Client: What is the target, and where is its binding site?

Consultant: It is a bacterial Apea-like HEPN domain-containing protein, possibly just one domain of it. The site spans helices and nearby loops, mixing hydrophobic and charged side chains.

Client: The target sequence is: MPGNDPDVLAAELFKTFARFEYALKAAEFHKGEGAAEANWRRFAESVAASFEVPASEEFAQAIAYMLANPPKKQIVEGGVLGWNASAPQTDLQSDRVLIYVRRVRNNLFHGGKFNGRWFEPQRSAVLLQHSLTILNACLAASPAVSEAYHNEP

The starting design, a 79-residue minibinder, is: NEEEDEIEEKKLEIILKILHEIKDILEKMYIKAVNRDPKDPVNKIIIKILMFLLQIVNLLIDITEDKLDKVRERLRRRQ

Co-folded model of the target and the binder:
């Protein structure tokens, strides 16, 4: 089924993220001069209540899954790529979960897929699906970001 | 020393700004590519190249942020 194919899910996640970051910058969630950097922390703050009281069971399950199965962070030590399970430095659950979702995106080529093959295809598909659920719930919770997400280009 | 760390902090901030400008350009190109015919073989190659470049830029941003955090922690300890 296409919904369980990690290649299809990864492509969908990457597309969703690119449009999401554009939408954040186009709305109000950007940093500094030129608005080139999305401000995920301010966005996380704006949707924090939705993470505390999820509107759907699917969103609640995705949050719980990410908290119970945190994605590792890519790191470089001694000139070599590695992985680190460090907890995000934040006291806000929405921020923590959205950091994990960004880790899933960043791990697509190194943590989830290796030499053209998925390292753990079933686990990767679950992480990718929950990441998409979380991002879509965030769009539903933010009319301004959702408008920017759907209106541009 | 503190002066060296302050210079390094400024350099890393400049690098991070440039990386985000590059990322912004690549994301816009990627959005345009995925909105074209997804079955066009040339377009499929362009999408894969842009995904690869974005993954590299995201890694470089993470590395730069980690270095910047370490420099800032050293500067705080000197206070």
């Amino acid at each position: 089924m296409p919904g369980n194919d990690p290649d299809v899910l990864a492509a969908e996640l990457f597309k969703t993220f690119a449009r999401f970051e554009y939408a954040l910058k186009a709305a109000e969630f950007h940093k500094g001069e030129g608005a080139a950097e999305a401000n995920w922390r301010r966005f996380a703050e704006s949707v924090a209540a939705s993470f505390e009281v999820p509107a759907s069971e699917e969103f609640a399950q995705a949050i719980a899954y990410m908290l119970a199965n945190p994605p590792k962070k890519q790191i470089v030590e001694g000139g070599v790529l590695g992985w680190n399970a460090s907890a995000p430095q934040t006291d806000l659950q929405s921020d923590r979960v959205l950091i994990y979702v960004r880790r899933v995106r960043n791990n697509l080529f190194h943590g989830g897929k290796f030499n053209g093959r998925w390292f753990e295809p079933q686990r990767s598909a679950v992480l990718l699906q929950h990441s998409l659920t979380i991002l879509n719930a965030c769009l539903a919770a933010s009319p301004a970001v959702s408008e920017a997400y759907h209106n541009e280009p | 020393n503190e002066e060296e760390d302050e210079i390094e902090e400024k350099k890393l901030e400049i690098i991070l700004k440039i990386l985000h400008e590059i990322k912004d350009i690549l994301e816009k190109m990627y959005i345009k590519a995925v909105n074209r015919d997804p079955k066009d073989p040339v377009n499929k190659i362009i999408i894969k190249i842009l995904m690869f470049l974005l993954q590299i830029v995201n890694l470089l941003i993470d590395i730069t942020e980690d270095k910047l955090d370490k420099v800032r922690e050293r500067l705080r300890r000197r206070q």

Consultant: The binder meets the site with two helices. All structures and binding effects here are computed predictions, not measurements. Substitutions are always in the binder, and each trial is compared with the working design, the best so far.

Client: What does Glu21 to Asn do?

Consultant: The binder's Glu21, on the first helix, only grazes target Ala36. The modelled interface holds level. Asn grazes the same residue, suggesting this charge matters little.

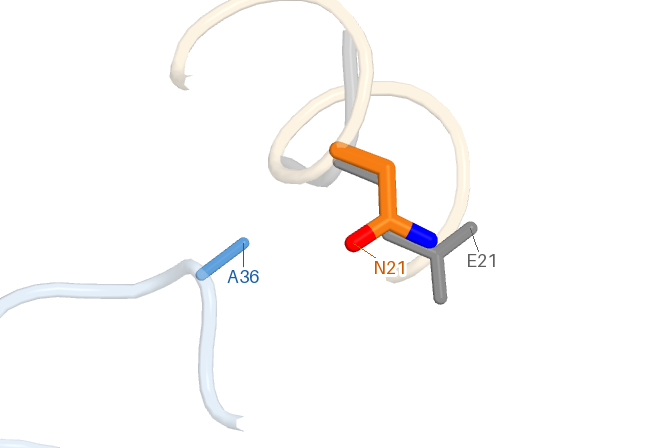
Glu21 to Asn near target Ala36, with the old side chain gray, the new one orange and target residues blue. Each close-up shows one of several predicted models, with close polar atoms joined by dashes; the discussion ignores those that don't recur across predictions.

Client: What about Glu27 to Leu, Tyr30 to Phe and Asp62 to Thr?

Consultant: Glu27 lies against target Ala18 and Glu21 and pairs with Lys25. Tyr30 covers target Phe14, Lys15 and Ala18, while Asp62, on the second helix, hydrogen-bonds to target Asn106. The trial scores far below the working design. No reliable pose emerges, so the cause stays unclear.

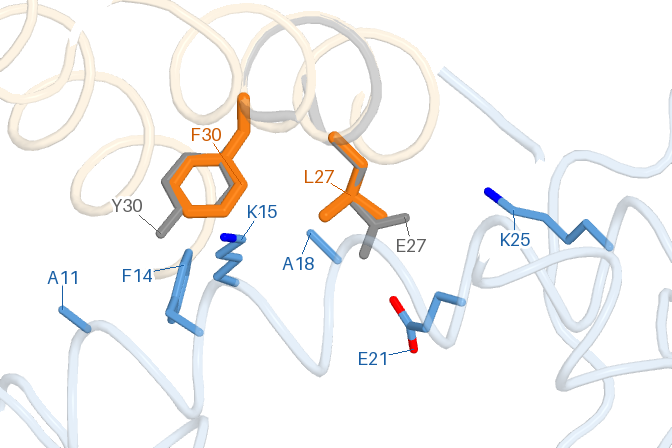
Tyr30 to Phe and Glu27 to Leu, overlaid on the earlier pose by target Phe14, Ala18 and Glu21.

Client: And Lys23 to Arg?

Consultant: Lys23 forms a salt bridge with target Glu21, close to the positive Arg105. This substitution is expected to reduce affinity sharply. Arg remains near Arg105 without the bridge, and His20 loses its hydrogen bond to target Glu37. Charge alone seems insufficient; shape probably matters too.

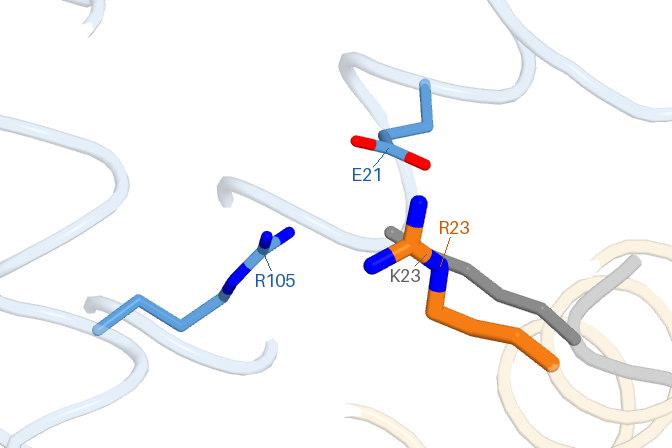
Lys23 to Arg with target Glu21 and Arg105.

Client: Suppose we combine Glu21 to Asn, Lys23 to Gln and Arg77 to Ala?

Consultant: Glu21 skims target Ala36, Lys23 bridges to target Glu21, and Arg77 has no lasting contact. The modelled interface deteriorates. The pose shifts and Gln23 merely brushes target Arg105, making the lost bridge a plausible cause.

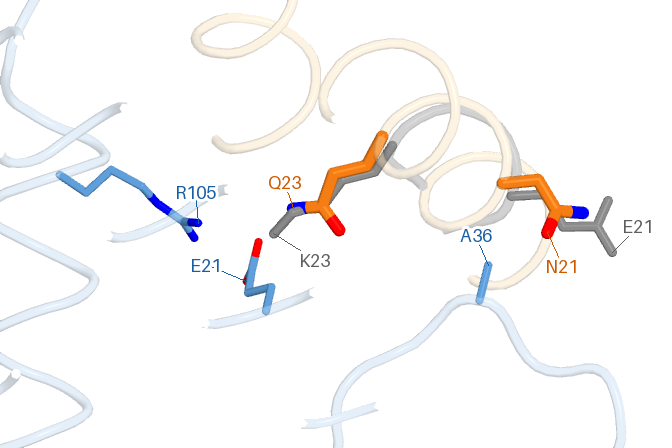
Lys23 to Gln and Glu21 to Asn with target Glu21, Ala36 and Arg105.

Client: How does Glu27 to Gln fare?

Consultant: Glu27 pairs with target Lys25 but also presses against the like-charged Glu21. The substitution is expected to enhance affinity and joins the working design. Gln still rests on target Ala18 and now hydrogen-bonds to Glu21, probably replacing repulsion with attraction. The binder's Lys17 also gains contact with target Glu33.

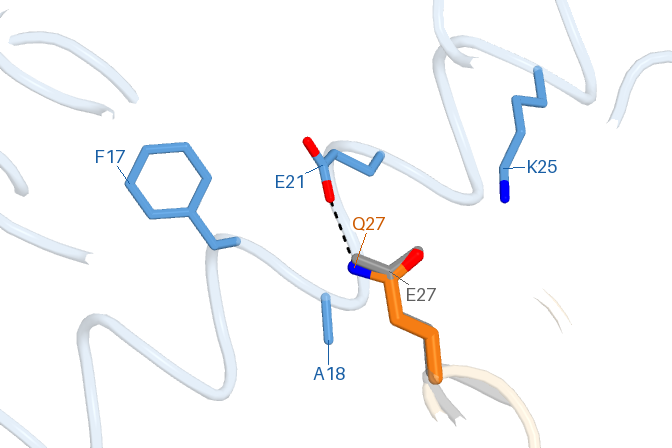
Glu27 to Gln with target Ala18, Glu21 and Lys25.

Client: What happens with Lys23 to Ser?

Consultant: Lys23 supplies the salt bridge to target Glu21. This trial scores far below the working design. The binder adopts a different pose, with no steady contact from Ser, which is presumably too short and lacks the needed charge.

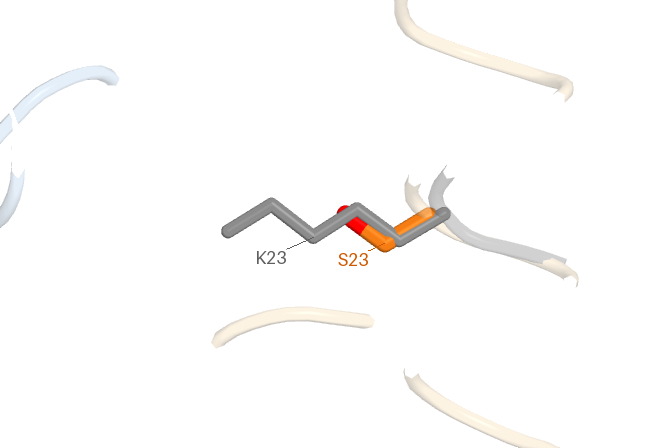
Lys23 to Ser, with the old binder overlaid on the new pose.

Client: And Gln27 to Glu, Asp62 to Glu and Ile63 to Phe?

Consultant: Their target partners are Ala18 and Glu21 for Gln27, Asn106 for Asp62, and Val76 for Ile63. The modelled interface deteriorates. Glu62 switches to target Lys73 and Phe63 stays on Val76, while Glu27 restores the repulsion with Glu21, a likely contributor.

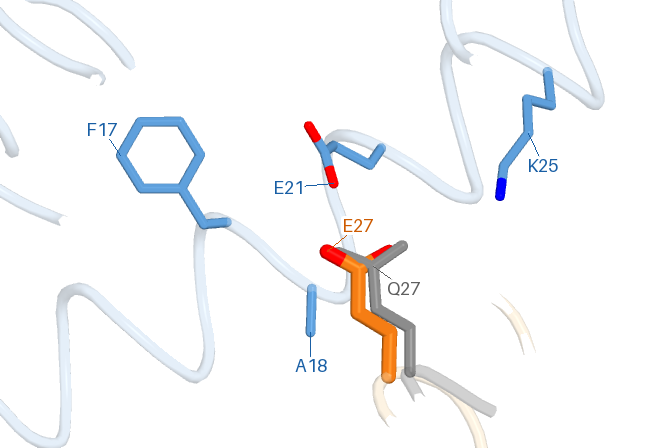
Gln27 to Glu with target Ala18, Glu21 and Lys25.

Client: What of Lys17 to His, Val34 to Thr and Leu54 to Lys?

Consultant: Lys17 pairs with target Glu33, Val34 leans on target Lys15, and Leu54 sits on target Phe14. The set is expected to reduce affinity greatly. There is no dependable pose, though a charge in Phe14's hydrophobic patch could be costly.

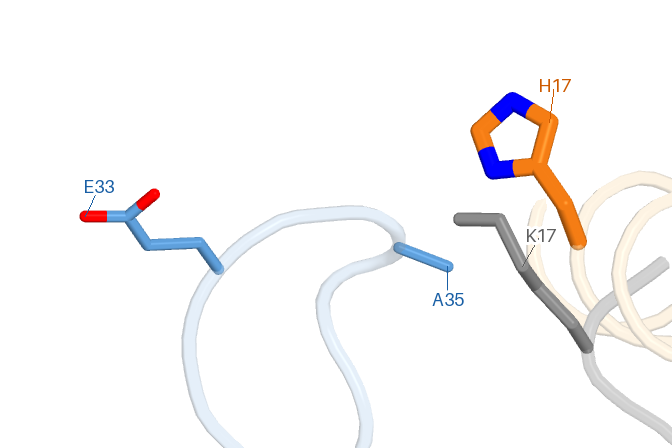
Lys17 to His with target Glu33 and Ala35.

Client: How about Glu21 to Gln, Asn35 to Asp and Gln55 to Met?

Consultant: Glu21 grazes target Ala36, Asn35 hydrogen-bonds to target Glu152, and Gln55 touches target Phe109 and hydrogen-bonds to His110. The trial scores above the working design, so all three carry forward. Gln21 remains peripheral, Asp35 forms a salt bridge with target Arg19, and Met55 nestles against Phe109 and His110. Gln27 and Lys28 also reach target Tyr22. Charge pairing and hydrophobic packing may both help, but neither is isolated.

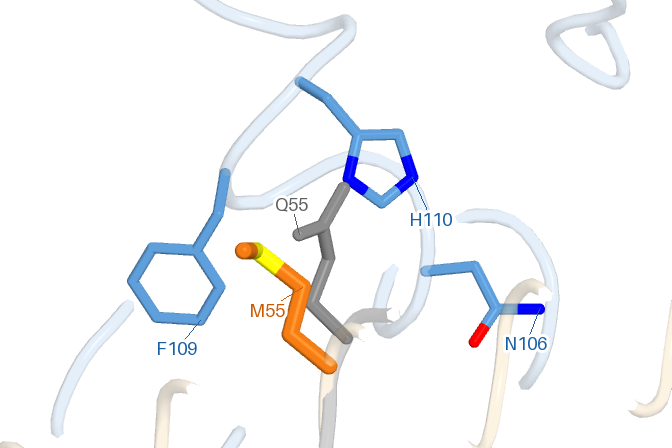
Gln55 to Met with target Asn106, Phe109 and His110.

Client: And Val34 to Leu, Val42 to Ile and Lys67 to Glu?

Consultant: Only Val34 steadily touches the target, at Lys15. Predicted affinity is about unchanged, and the working design stays. Leu keeps that contact and the others make none, which may explain the tolerance.

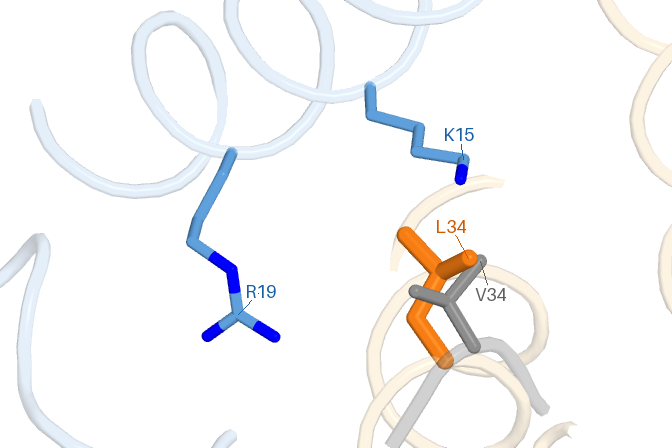
Val34 to Leu with target Lys15 and Arg19.

Client: What about Gln27 to Asn, Met55 to Leu and Asp66 to Pro?

Consultant: Gln27 now hydrogen-bonds to target Glu21 and Lys25, Met55 contacts target Phe109 and His110, and Asp66 pairs with target Lys73. The modelled interface deteriorates badly. The shorter Asn bonds to target Ala18's backbone instead, and Leu meets target Phe14, Asn106 and Phe109. Pro gives up the salt bridge and may distort the helix, so several causes are possible.

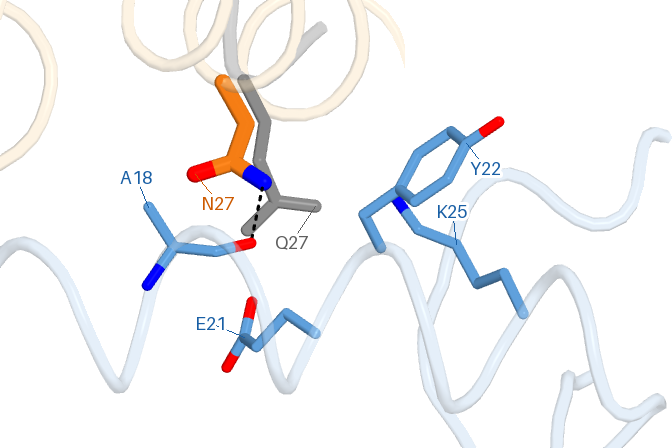
Gln27 to Asn with target Ala18, Glu21, Tyr22 and Lys25.

Client: Suppose we try Gln21 to Trp, Asp24 to Trp and Asp35 to Glu?

Consultant: Gln21 brushes target Glu33 and Ala36, while Asp24 and Asp35 pair with target Lys25 and Arg19. The result scores far below the working design. Trp21 rests on Ala36, and Glu35 keeps its bridge but nears target Glu152. Trp24 trades its bridge for contact with target Tyr22 and Lys25, perhaps crowding Gln27, which loses packing.

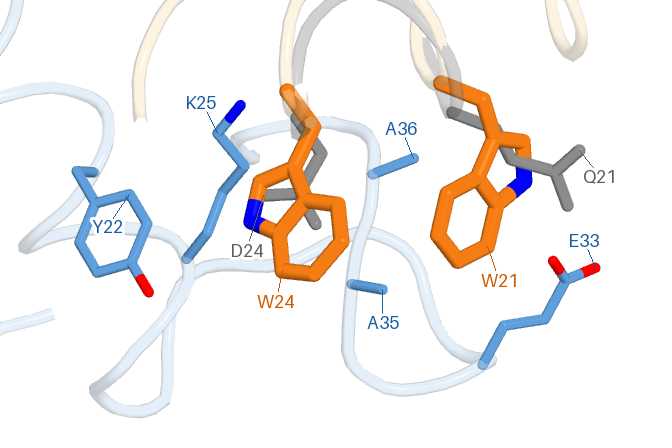
Asp24 to Trp and Gln21 to Trp with target Tyr22, Lys25 and Ala36.

Client: What does Leu59 to Trp do?

Consultant: Leu59, on the second helix, has no steady contact in the working design. The trial scores about level and is not kept. Trp reaches target Val76, but Met51 and Met55 lose some packing, possibly cancelling any gain.

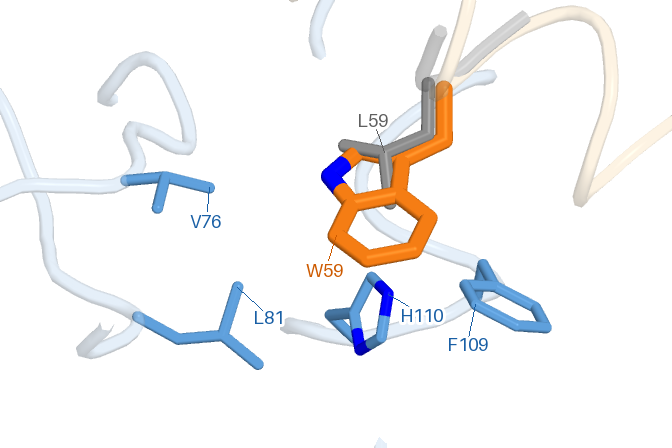
Leu59 to Trp with target Val76, Leu81, Phe109 and His110.

Client: And Leu53 to Ala?

Consultant: Leu53 makes no lasting contact with the target. Expected affinity hardly moves, and the working design stands. Ala makes none either, so this position probably contributes little directly.

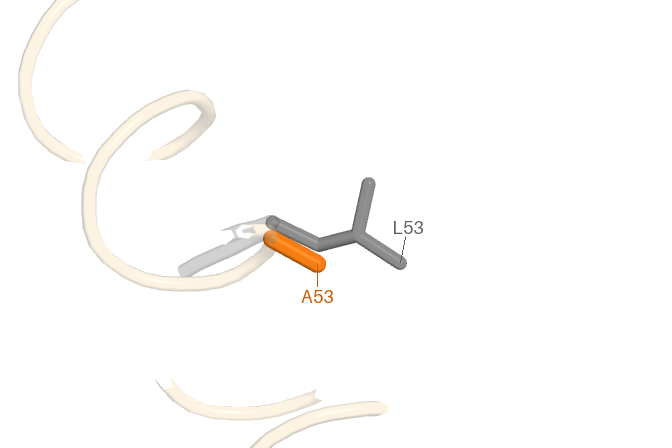
Close-up of Leu53 to Ala.

Client: How do His20 to Thr, Gln21 to Arg and Lys23 to Glu fare?

Consultant: His20 hydrogen-bonds to target Glu37, Gln21 skims Glu33 and Ala36, and Lys23 pairs with the target's Glu21. Together they are expected to reduce affinity steeply. Thr touches Ala36 and Glu37 without the hydrogen bond, and Arg stays marginal. Glu23 faces a like charge, probably turning attraction into repulsion.

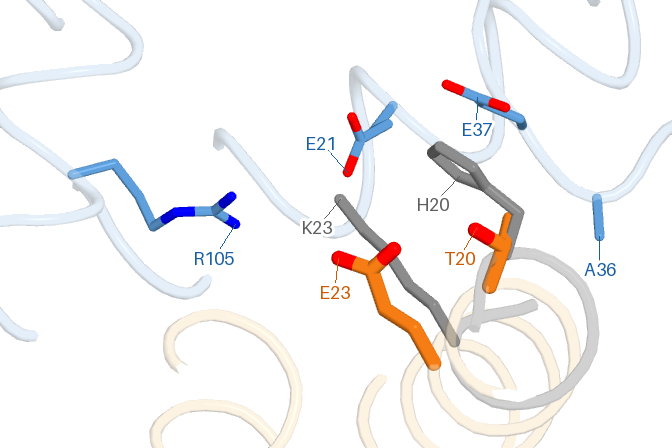
His20 to Thr and Lys23 to Glu with target Glu21, Glu37 and Arg105.

Client: What about His20 to Arg, Lys23 to Ser and Ile31 to Lys?

Consultant: His20 and Lys23 engage target Glu37 and Glu21, and Ile31 lies against target Arg19, Tyr22 and Pro153. The trial scores far below the working design. No trustworthy pose results; Ser23 was damaging alone and might suffice to explain it.

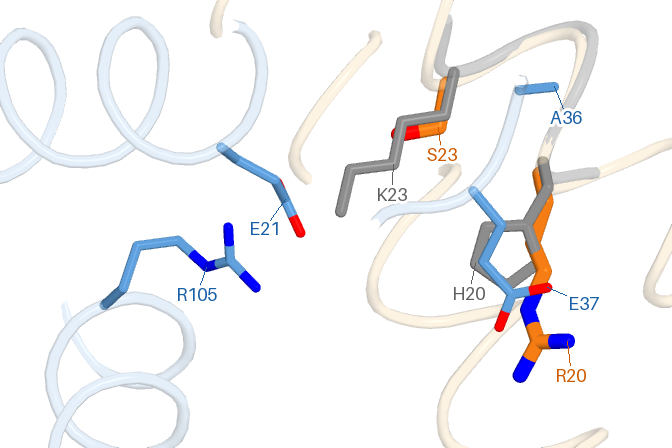
His20 to Arg and Lys23 to Ser, overlaid on the earlier pose by target Glu21 and Glu37.

Client: And Asp24 to Tyr, Lys32 to Arg and Asn58 to Ser?

Consultant: Asp24 pairs with target Lys25 and touches Ala36, Lys32 rests on target Pro153, and Asn58 grazes target Arg105 and Asn106. The modelled interface deteriorates. Arg32 keeps its contact, and Ser58 hydrogen-bonds to Arg105. Tyr24 spreads over target Tyr22, Lys25, Ala35 and Ala36, but the bridge goes and Gln27 loses packing, as with Trp24. An aromatic ring may not suit this spot.

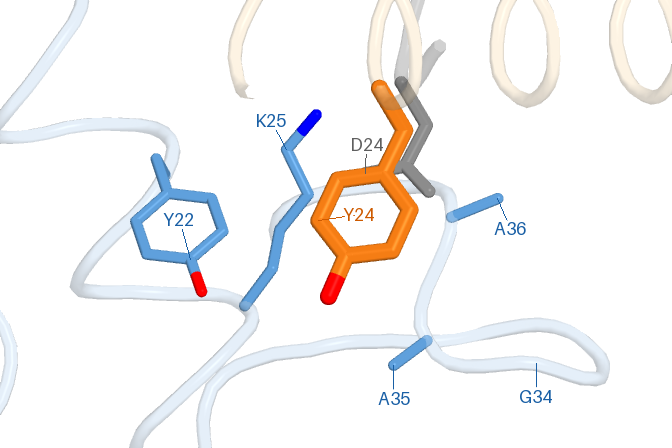
Asp24 to Tyr with target Tyr22, Lys25, Ala35 and Ala36.

Client: What of Lys17 to Asn, Gln21 to Lys and Gln27 to Ile?

Consultant: Lys17 pairs with target Glu33, Gln21 is peripheral, and Gln27 bonds to target Glu21 and Lys25. The combination is expected to reduce affinity substantially. Asn17 loses contact, Lys21 only skims target Ala36, and Ile27 retains just target Ala18. The lost polar interactions are the likely cost.

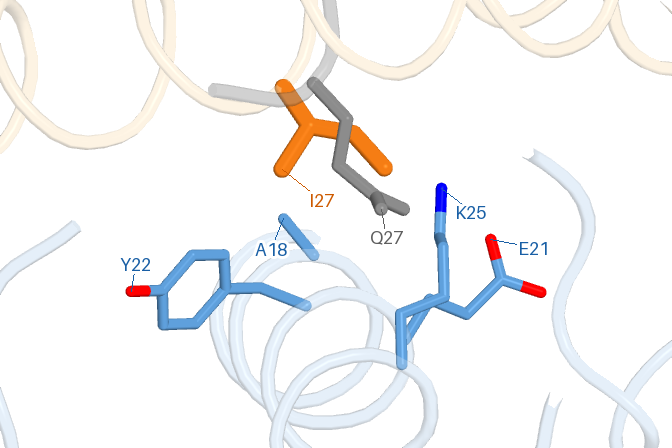
Gln27 to Ile with target Ala18, Glu21, Tyr22 and Lys25.

Client: And Gln27 to Tyr?

Consultant: Gln27 fits against target Ala18 and Tyr22 while bonding to Glu21 and Lys25. The modelled interface deteriorates severely. No convincing pose is found; the ring may be too bulky to take the amide's place.

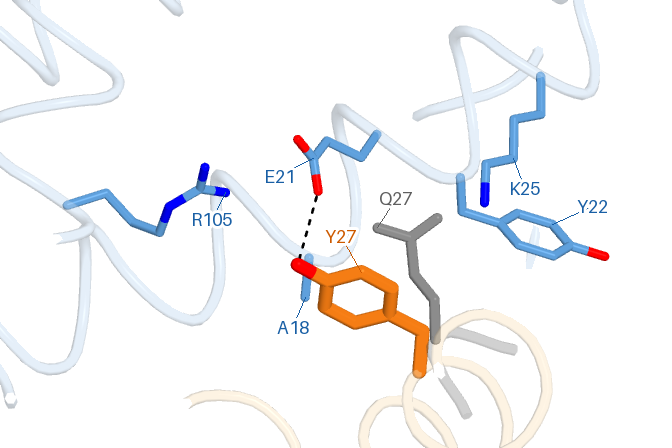
Gln27 to Tyr with target Ala18, Glu21, Tyr22 and Lys25.

Client: Which design is best overall?

Consultant: The one carrying Glu21 to Gln, Glu27 to Gln, Asn35 to Asp and Gln55 to Met. It scores far above the start, with a confidently predicted interface.

Its sequence is: NEEEDEIEEKKLEIILKILHQIKDILQKMYIKAVDRDPKDPVNKIIIKILMFLLMIVNLLIDITEDKLDKVRERLRRRQ

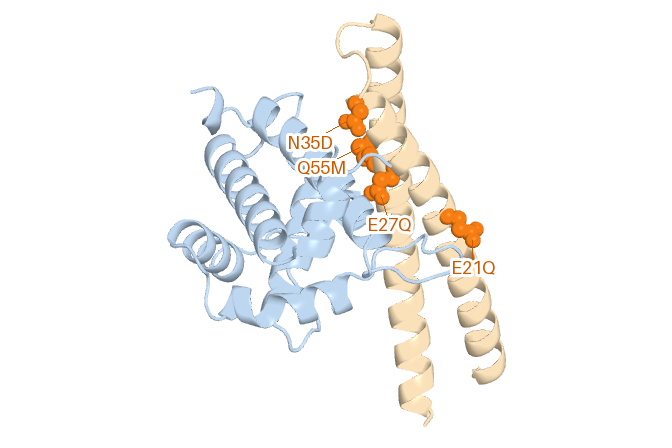
The final complex, target pale blue and binder pale orange, with side chains differing from the start as orange spheres.

Client: So what does this target want from a binder?

Consultant: The predictions most clearly favor Lys23, paired with target Glu21, and Gln27, whose neutral amide bonds to both target Glu21 and Lys25. With less direct evidence, they favor complementary polar groups around these: Lys17 for target Glu33, His20 for Glu37, Asp24 for Lys25, Asp35 for Arg19, Asp62 for Asn106 and Asp66 for Lys73.

The favored design also covers target Phe14 and Phe109 with aromatic or hydrophobic side chains, namely Tyr30, Met51, Leu54 and Met55, while Ile31 packs by target Tyr22. Binder positions 21, 53 and 59 tolerate some change.

The predictions argue against replacing Lys23, even with Arg, and against an acidic or bulky residue at 27. Aromatics at 24, a charge at 54 and proline at 66 also look unfavorable, though each appears only alongside other substitutions.